# Tuning a minibinder against a DUF4402 protein

The target is a DUF4402 domain-containing protein from Pseudoalteromonas.

Target sequence: MKALFVFLGLFCSWCSQANIIHNADLSFGTIIVADPSVASSVVVSPGGGTSSSGSIHVIKKGHPAELLLESFPAGVYLNISTDLLNDQLAHSNLITAGKLSVTKLHHPARVFTDRDGRARLLIGGTLQSQASAALYVDGQYATTVSIEVSY

Starting minibinder sequence: GPVEVTVDENGIIRHRLIIPIYIFVVNLDVDRIREEARGKSKKIDKGRAEKVKERIIKYLIDQYANDVPDATEDDLQEFHDNLDAFLDRVFSQ

In silico complex, binder last:
Amino acid sequence: MKALFVFLGLFCSWCSQANIIHNADLSFGTIIVADPSVASSVVVSPGGGTSSSGSIHVIKKGHPAELLLESFPAGVYLNISTDLLNDQLAHSNLITAGKLSVTKLHHPARVFTDRDGRARLLIGGTLQSQASAALYVDGQYATTVSIEVSY
Amino acid sequence: GPVEVTVDENGIIRHRLIIPIYIFVVNLDVDRIREEARGKSKKIDKGRAEKVKERIIKYLIDQYANDVPDATEDDLQEFHDNLDAFLDRVFSQ
């Protein structure tokens, strides 16, 4: 009797586990800031496409983040939440005052899993420049986002 | 980064991960660039404009390659072509 309960516990530990595959980061692409004194924005949609406003010219389109959700329960809604611990992007090589911020992330609040327990999550965003009298430092700016999938 | 999994007291299962967000910024003072390309007539001098364009593109290609080490040859060519087209528009205005 007791040995049977121990074996059941071991079998449960070998079940397939839900997993998230990180296929792509969120990229806002490459932009030219022609006039830093003009507050401007860049939008990357979850469906693809990059647009801009103000004095920003997009030279290379960005892309949404892409997560493949696998081995979740089939036929259920998964809740999606995002948290920007630091909304200001930092220059990769230089200490700068933050002039670029992610003001919004664009994604569904929920995704529905198929019969195989899979779903695809695409996350876009809006990046905003703050009007400044000084020129931006050229180069790569970055931050991170925490993504949570719950059920 | 790794996926962290938790289960709370109500049985809610949470999978959490951290992903990067990035952008590459080119800062170009268009008025200064036009002024550098002007001759004595205050019109854009095509010879000067070409030299200014070549200098700016070379500098920015080097910066891009340093900051984006995973850039492919196609990425560098696209960056070059988009920047070249932008600067041609700057000198045509």
């Amino acid at each position: 009797m007791k040995a049977l309960f121990v074996f059941l516990g071991l079998f449960c530990s070998w079940c397939s586990q839900a997993n998230i595959i990180h296929n792509a980061d969120l990229s806002f692409g490459t932009i030219i800031v022609a006039d830093p004194s003009v507050a401007s924005s860049v939008v990357v949609s979850p469906g693809g496409g990059t647009s801009s406003s103000g004095s920003i010219h997009v030279i290379k389109k960005g892309h949404p983040a892409e997560l493949l959700l696998e081995s979740f329960p089939a036929g259920v809604y998964l809740n999606i939440s995002t948290d920007l611990l630091n909304d200001q992007l930092a220059h990769s090589n230089l200490i700068t005052a933050g002039k670029l911020s992610v003001t919004k992330l664009h994604h569904p609040a929920r995704v529905f899993t198929d019969r195989d327990g899979r779903a695809r999550l695409l996350i876009g965003g809006t990046l905003q420049s703050q009007a400044s009298a000084a020129l931006y430092v050229d180069g790569q700016y970055a931050t991170t986002v925490s993504i949570e999938v719950s059920y | 980064g790794p996926v962290e999994v938790t289960v709370d007291e109500n049985g809610i299962i949470r999978h959490r991960l951290i992903i990067p967000i990035y952008i590459f910024v080119v800062n170009l003072d268009v008025d200064r660039i036009r002024e550098e390309a002007r001759g004595k007539s205050k019109k854009i001098d095509k010879g000067r404009a070409e030299k200014v364009k070549e200098r700016i593109i070379k500098y920015l290609i080097d910066q891009y390659a340093n900051d984006v080490p995973d850039a492919t040859e196609d990425d560098l060519q696209e960056f070059h072509d988009n920047l070249d087209a932008f600067l041609d528009r700057v000198f045509s205005q």

All structures and binding effects here are computational predictions, not experimental measurements.

## Step 1: Positions 17, 18 and 19

Weaker or stronger in the model: the binder with leucine 17 to methionine, isoleucine 18 to lysine and isoleucine 19 to threonine?

Prediction: Neither. The starting design remains the running best.

All three sit in a binder strand that pairs with target strands. Met17 trades side-chain contact with target Ile147 for His22, and Lys18 reaches target Leu85. Thr19 gives up packing against target Val145 but hydrogen-bonds to His22 and Asp25. The backbone bonds at binder positions 17 and 19 persist, which may explain the tolerance.

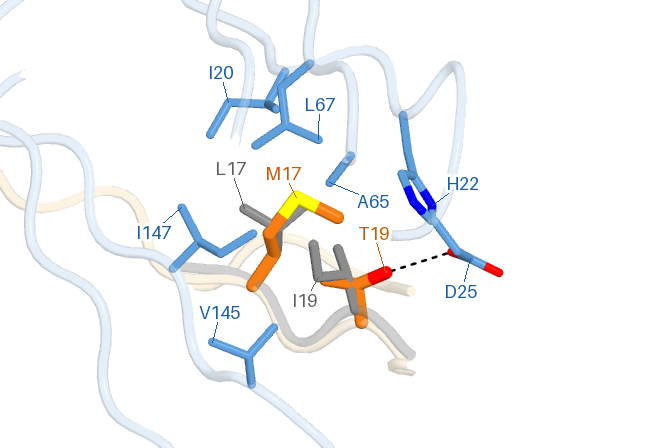
Isoleucine 19 to threonine and leucine 17 to methionine, with old side chains gray, new ones orange, and target residues including His22, Asp25 and Ile147 blue. These views use one predicted model apiece and draw its polar contacts as dashes; a bond that most other predictions lack is treated as absent in the text.

## Step 2: Position 16

What is the expected affinity change for arginine 16 to lysine?

Prediction: None to speak of, so arginine stays.

The binder's Arg16 hydrogen-bonds to target Ser146. Lysine keeps the positive charge but only grazes that stretch of target strand, suggesting that the bond contributes little.

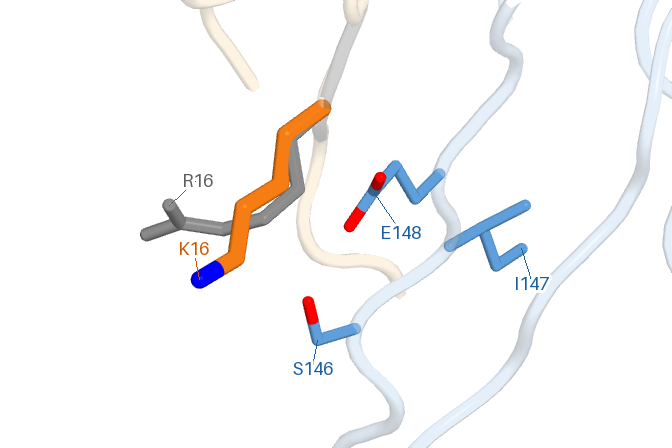
Arginine 16 to lysine, beside target Ser146, Ile147 and Glu148.

## Step 3: Positions 15, 23 and 86

Do histidine 15 to glutamate, isoleucine 23 to arginine and phenylalanine 86 to tryptophan together improve or worsen predicted binding?

Prediction: They worsen it greatly, and none is kept.

Binder Ile23 nestles among target Phe28, Ile31 and Leu127. Arginine reaches further, to target Leu89, Leu100 and the Gly29 backbone, but brings a charge into oily surroundings. Glu15 loses target Ala18, while Trp86 retains target Ile32 and His57. Burying the charge is a plausible cause, though this step cannot separate the three substitutions.

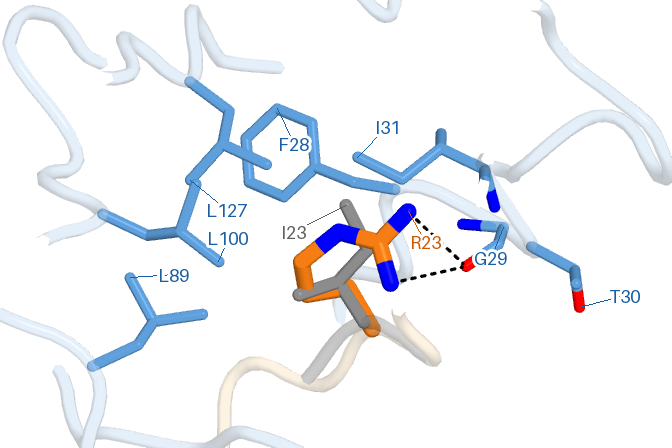
Isoleucine 23 to arginine, among target Phe28, Ile31, Leu89, Leu100 and Leu127.

## Step 4: Position 67

Is aspartate 67 to valine a neutral change for modelled binding?

Prediction: Yes, neutral. The running best is unchanged.

From a binder helix, Asp67 hydrogen-bonds to target Asn93 and the Gln140 backbone. Valine makes no lasting contact. Polar bonds must compete with water, which may be why these seem dispensable.

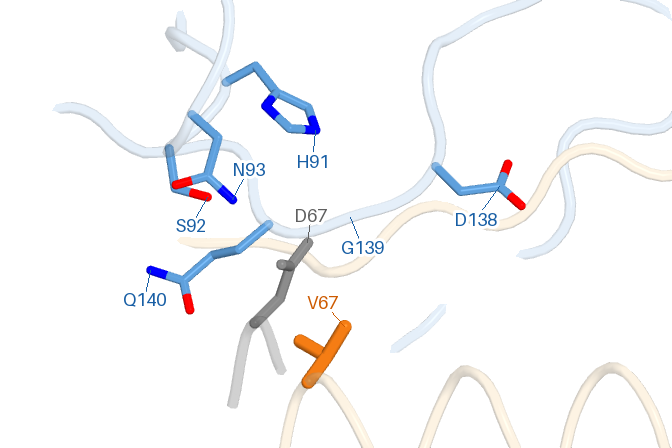
Aspartate 67 to valine, near target Asn93 and Gln140.

## Step 5: Position 67 again

Does predicted binding survive aspartate 67 to serine intact?

Prediction: Yes, intact, though serine is not adopted.

Serine can form hydrogen bonds, yet it replaces neither of aspartate's and merely brushes target Gly139 and Gln140. Like valine, it suggests that this position needs no negative charge.

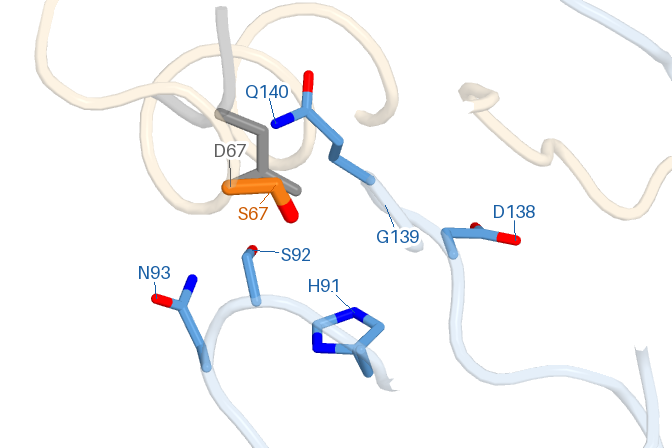
Aspartate 67 to serine, near target Asn93, Gly139 and Gln140.

## Step 6: Position 18

Is the isoleucine 18 to threonine variant expected to bind more strongly than the running best?

Prediction: No, it is equivalent, and isoleucine stays.

Binder Ile18 rests against target Thr144 and Ser146, whereas threonine only skims Val145 and Ser146. Both side chains branch near the backbone, a shape that suits strands and may help the swap pass unnoticed.

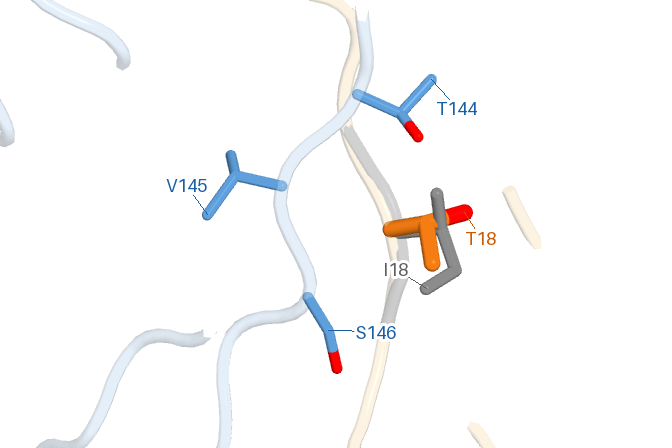
Isoleucine 18 to threonine, opposite target Thr144, Val145 and Ser146.

## Step 7: Positions 16, 60 and 86

Weaker or stronger in the model: the binder with arginine 16 to glutamate, leucine 60 to tyrosine and phenylalanine 86 to leucine?

Prediction: Weaker, so all three are dropped.

Glu16 keeps the hydrogen bond to target Ser146 but puts a negative charge near target Glu148. Binder position 60 hardly meets target Asp138 with either side chain. Leu86 still touches target Ile32 and His57, though without an aromatic face. Charge repulsion or poorer packing could be responsible.

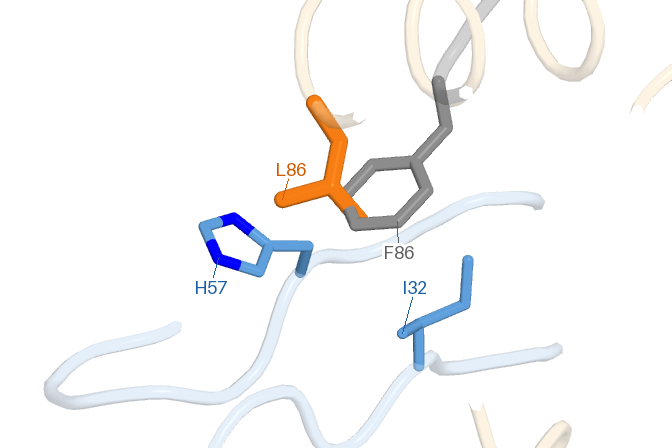
Phenylalanine 86 to leucine, beside target Ile32 and His57.

## Step 8: Position 15

What is the expected affinity change for histidine 15 to methionine?

Prediction: Essentially none, and histidine remains.

Methionine preserves histidine's contacts with target Ala18 and Phe72 and the backbone bond to Val149. Its flexible chain also reaches target Asn19 and Ile20, but extra contacts need not mean a better design.

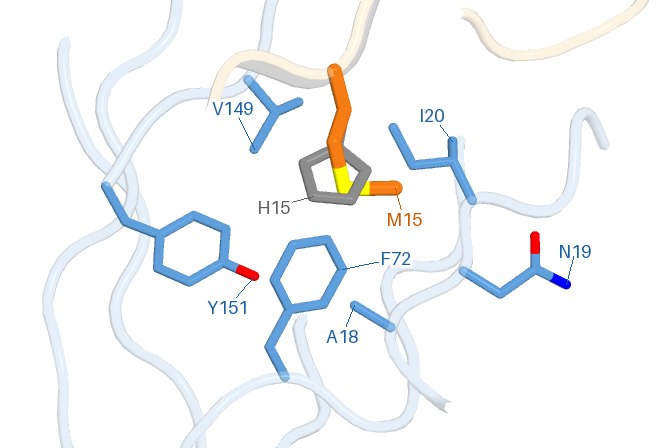
Histidine 15 to methionine, with target Ala18, Asn19, Ile20 and Phe72.

## Step 9: Positions 15, 21 and 23

Do histidine 15 to isoleucine, isoleucine 21 to threonine and isoleucine 23 to methionine improve or worsen computed binding?

Prediction: Neither; the set looks neutral and is not carried forward.

Ile15 swaps target Ala18 for Ile20. The smaller Thr21 loses target Val102 and Val145, while Met23 keeps its hydrophobic neighbours and adds target Leu89. All three retain their backbone bonds, and gains may offset losses. Unlike arginine, methionine extends position 23 without introducing a charge.

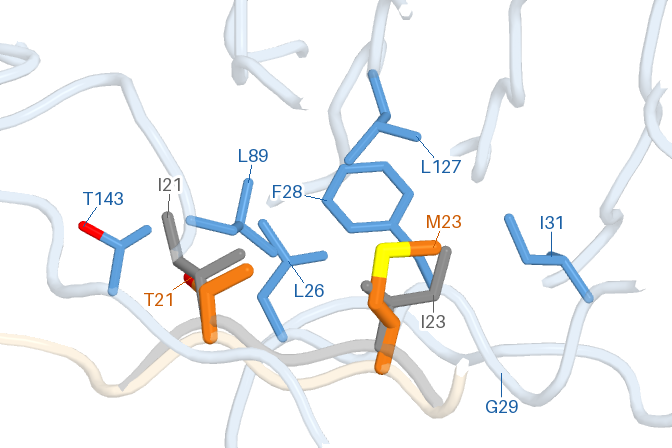
Isoleucine 21 to threonine and isoleucine 23 to methionine, among target Leu26, Phe28, Ile31 and Leu89.

## Step 10: Position 22

Is tyrosine 22 to proline neutral as far as predicted binding goes?

Prediction: No, it is beneficial. This variant becomes the running best.

Binder Tyr22 lies against target Asp25, Ser27, Gln140 and Ala142, with backbone bonds to Leu26 and Phe28. Proline, lacking a backbone NH, keeps only the Ser27 contact and the Phe28 bond. Binder Pro20 also loses its bond to target Leu26, while binder Ile23 gains packing with target Tyr141. These contacts do not readily explain the gain; perhaps proline's rigidity favors a useful local shape.

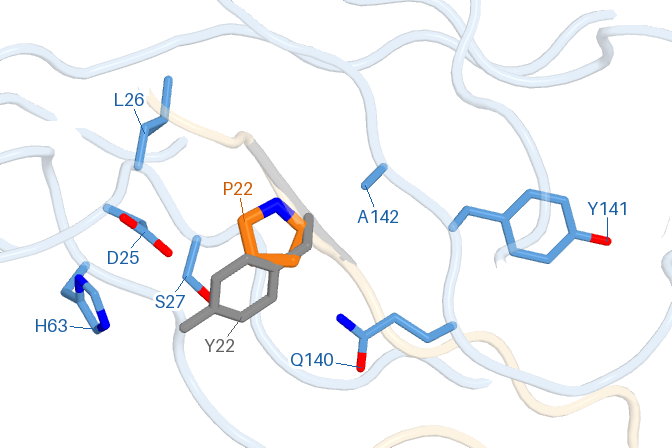
Tyrosine 22 to proline, near target Asp25, Leu26, Ser27 and Tyr141.

## Step 11: Position 12

Does modelled binding survive isoleucine 12 to methionine intact?

Prediction: Yes, intact but no better, so the Pro22 design carries on unchanged.

Binder Ile12 has only glancing contact with the target's last residues, Ser150 and Tyr151. The longer methionine settles against Ser150, probably too peripheral a contact to matter.

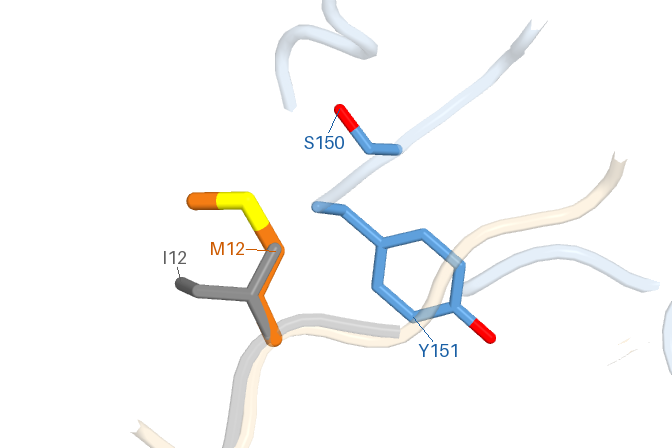
Isoleucine 12 to methionine, beside target Ser150 and Tyr151.

## Step 12: Position 86

Is the phenylalanine 86 to isoleucine variant predicted to bind more strongly than the running best?

Prediction: No, more weakly. Phenylalanine stays.

In the running best, Phe86 reaches from the binder's third helix to target Ile32, His57 and Ile59. Isoleucine keeps the first two and loses Ile59. Being hydrophobic is apparently not enough here, and the broad ring likely covers this patch better.

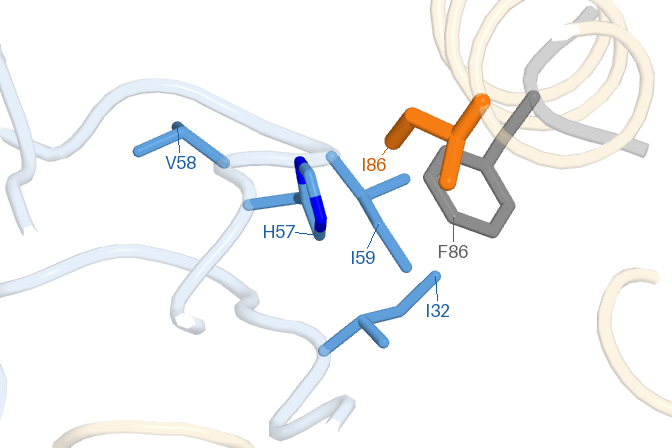
Phenylalanine 86 to isoleucine, with target Ile32, His57 and Ile59.

## Step 13: Positions 22, 26 and 79

Weaker or stronger in the model: the binder with proline 22 to tyrosine, valine 26 to phenylalanine and phenylalanine 79 to isoleucine?

Prediction: Stronger. All three enter the running best.

Tyr22 recovers its original contacts, including the backbone bond to target Leu26. In the binder's strand, Phe26 keeps valine's contacts and adds target Thr30. In its third helix, position 79 leaves Thr30 for target Ile59 and Lys60, so one ring takes over from another.

Since tyrosine merely restores the starting residue, the pair at 26 and 79 probably supplies the gain, although neither is tested alone.

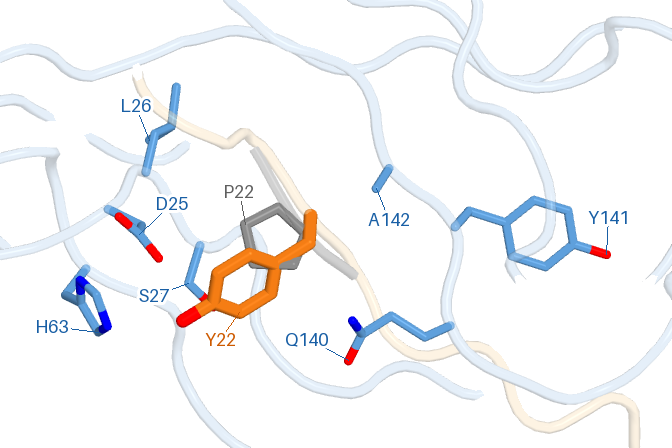
Proline 22 to tyrosine, near target Asp25, Leu26, Ser27, Gln140 and Ala142.

## Step 14: Position 86 again

What is the expected affinity change for phenylalanine 86 to serine?

Prediction: A decrease, so the substitution is set aside.

The binder's ring covers target Ile32 and His57, whereas small, polar serine scarcely reaches His57. Binder Phe26 also loses contact with target Ile32. As with isoleucine, the likely cost is poorer coverage of this patch.

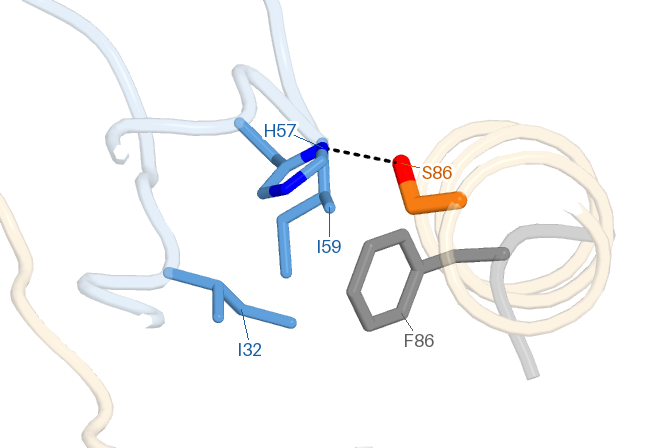
Phenylalanine 86 to serine, with target Ile32, His57 and Ile59.

## Step 15: Position 12 again

Does isoleucine 12 to tyrosine improve or worsen predicted binding?

Prediction: Neither; it looks neutral, and isoleucine is retained.

The new ring leans on target Tyr151, which isoleucine only brushes. Together with the methionine result, this suggests that added packing at this end of the strand offers little.

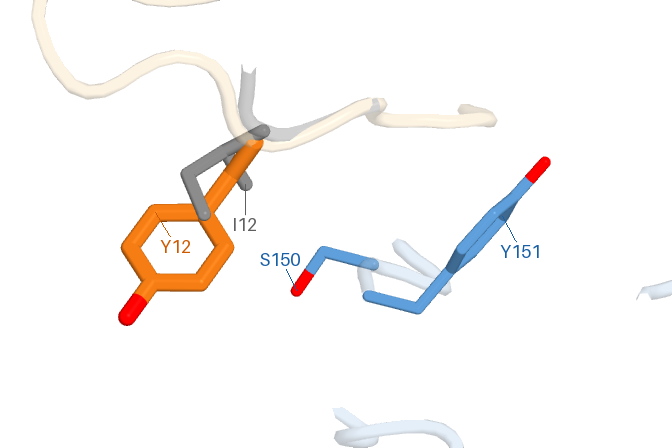
Isoleucine 12 to tyrosine, beside target Ser150 and Tyr151.

## Step 16: Position 83

Is leucine 83 to alanine a neutral change for computed binding?

Prediction: No, it is beneficial, and alanine joins the running best.

Leu83, in the binder's third helix, contacts target Ile32 and Ile59, while alanine only just reaches Ile59. Binder Phe26 now leaves target Ile32 for Ile59 and Asp138, binder Ile79 loses target Ile59, and binder Asn27 gains a hydrogen bond to target Asp138. The smaller side chain may give the Phe26 ring room to settle.

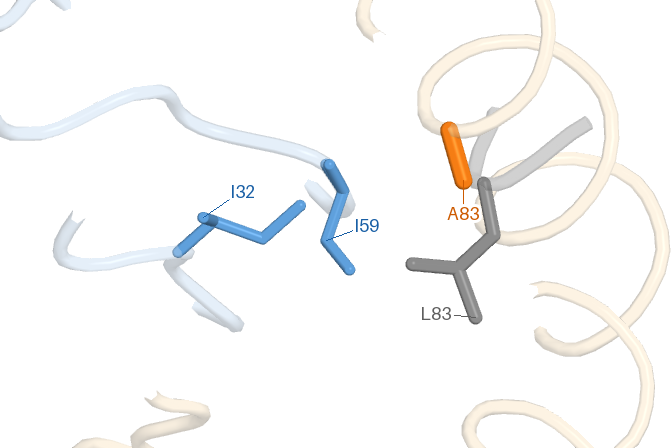
Leucine 83 to alanine, near target Ile32 and Ile59.

## The best design

The design from step 16 is the best overall, and is predicted to be far better than the start. It carries valine 26 to phenylalanine, phenylalanine 79 to isoleucine and leucine 83 to alanine, with tyrosine back at position 22.

Final sequence: GPVEVTVDENGIIRHRLIIPIYIFVFNLDVDRIREEARGKSKKIDKGRAEKVKERIIKYLIDQYANDVPDATEDDLQEIHDNADAFLDRVFSQ

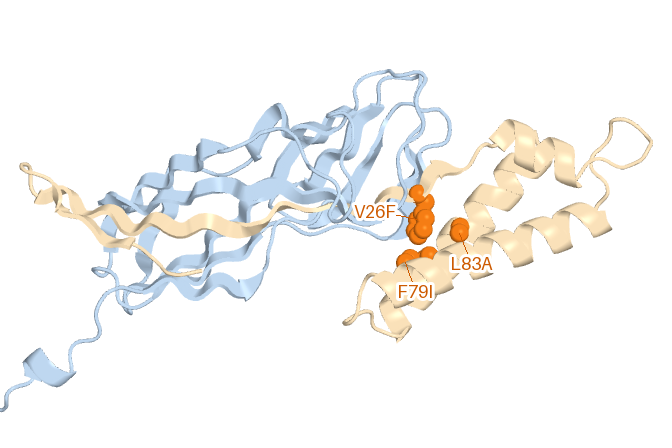
The final complex, with the target pale blue, the binder pale orange and side chains that differ from the start as orange spheres.

## What this target wants from a binder

The predictions favor a long strand, binder positions 13 to 28, that pairs with the target's backbone and presents nonpolar side chains at 17, 19, 21, 23 and 25. Methionine at 17 or 23 and threonine at 19 or 21 are tolerated in the combinations tried. At 22, proline beats tyrosine in the starting design but is untested alongside the later substitutions.

Over the target patch formed by Thr30, Ile32, His57 and Ile59, the predictions favor phenylalanine at binder positions 26 and 86 with smaller neighbours, isoleucine at 79 and alanine at 83. Single substitutions at binder positions 12, 15, 16, 18 and 67 change little.

The predictions argue against replacing the binder's Phe86 with a smaller, non-aromatic residue. Less certainly, because the evidence comes from combined substitutions, they also disfavor a buried charge at position 23.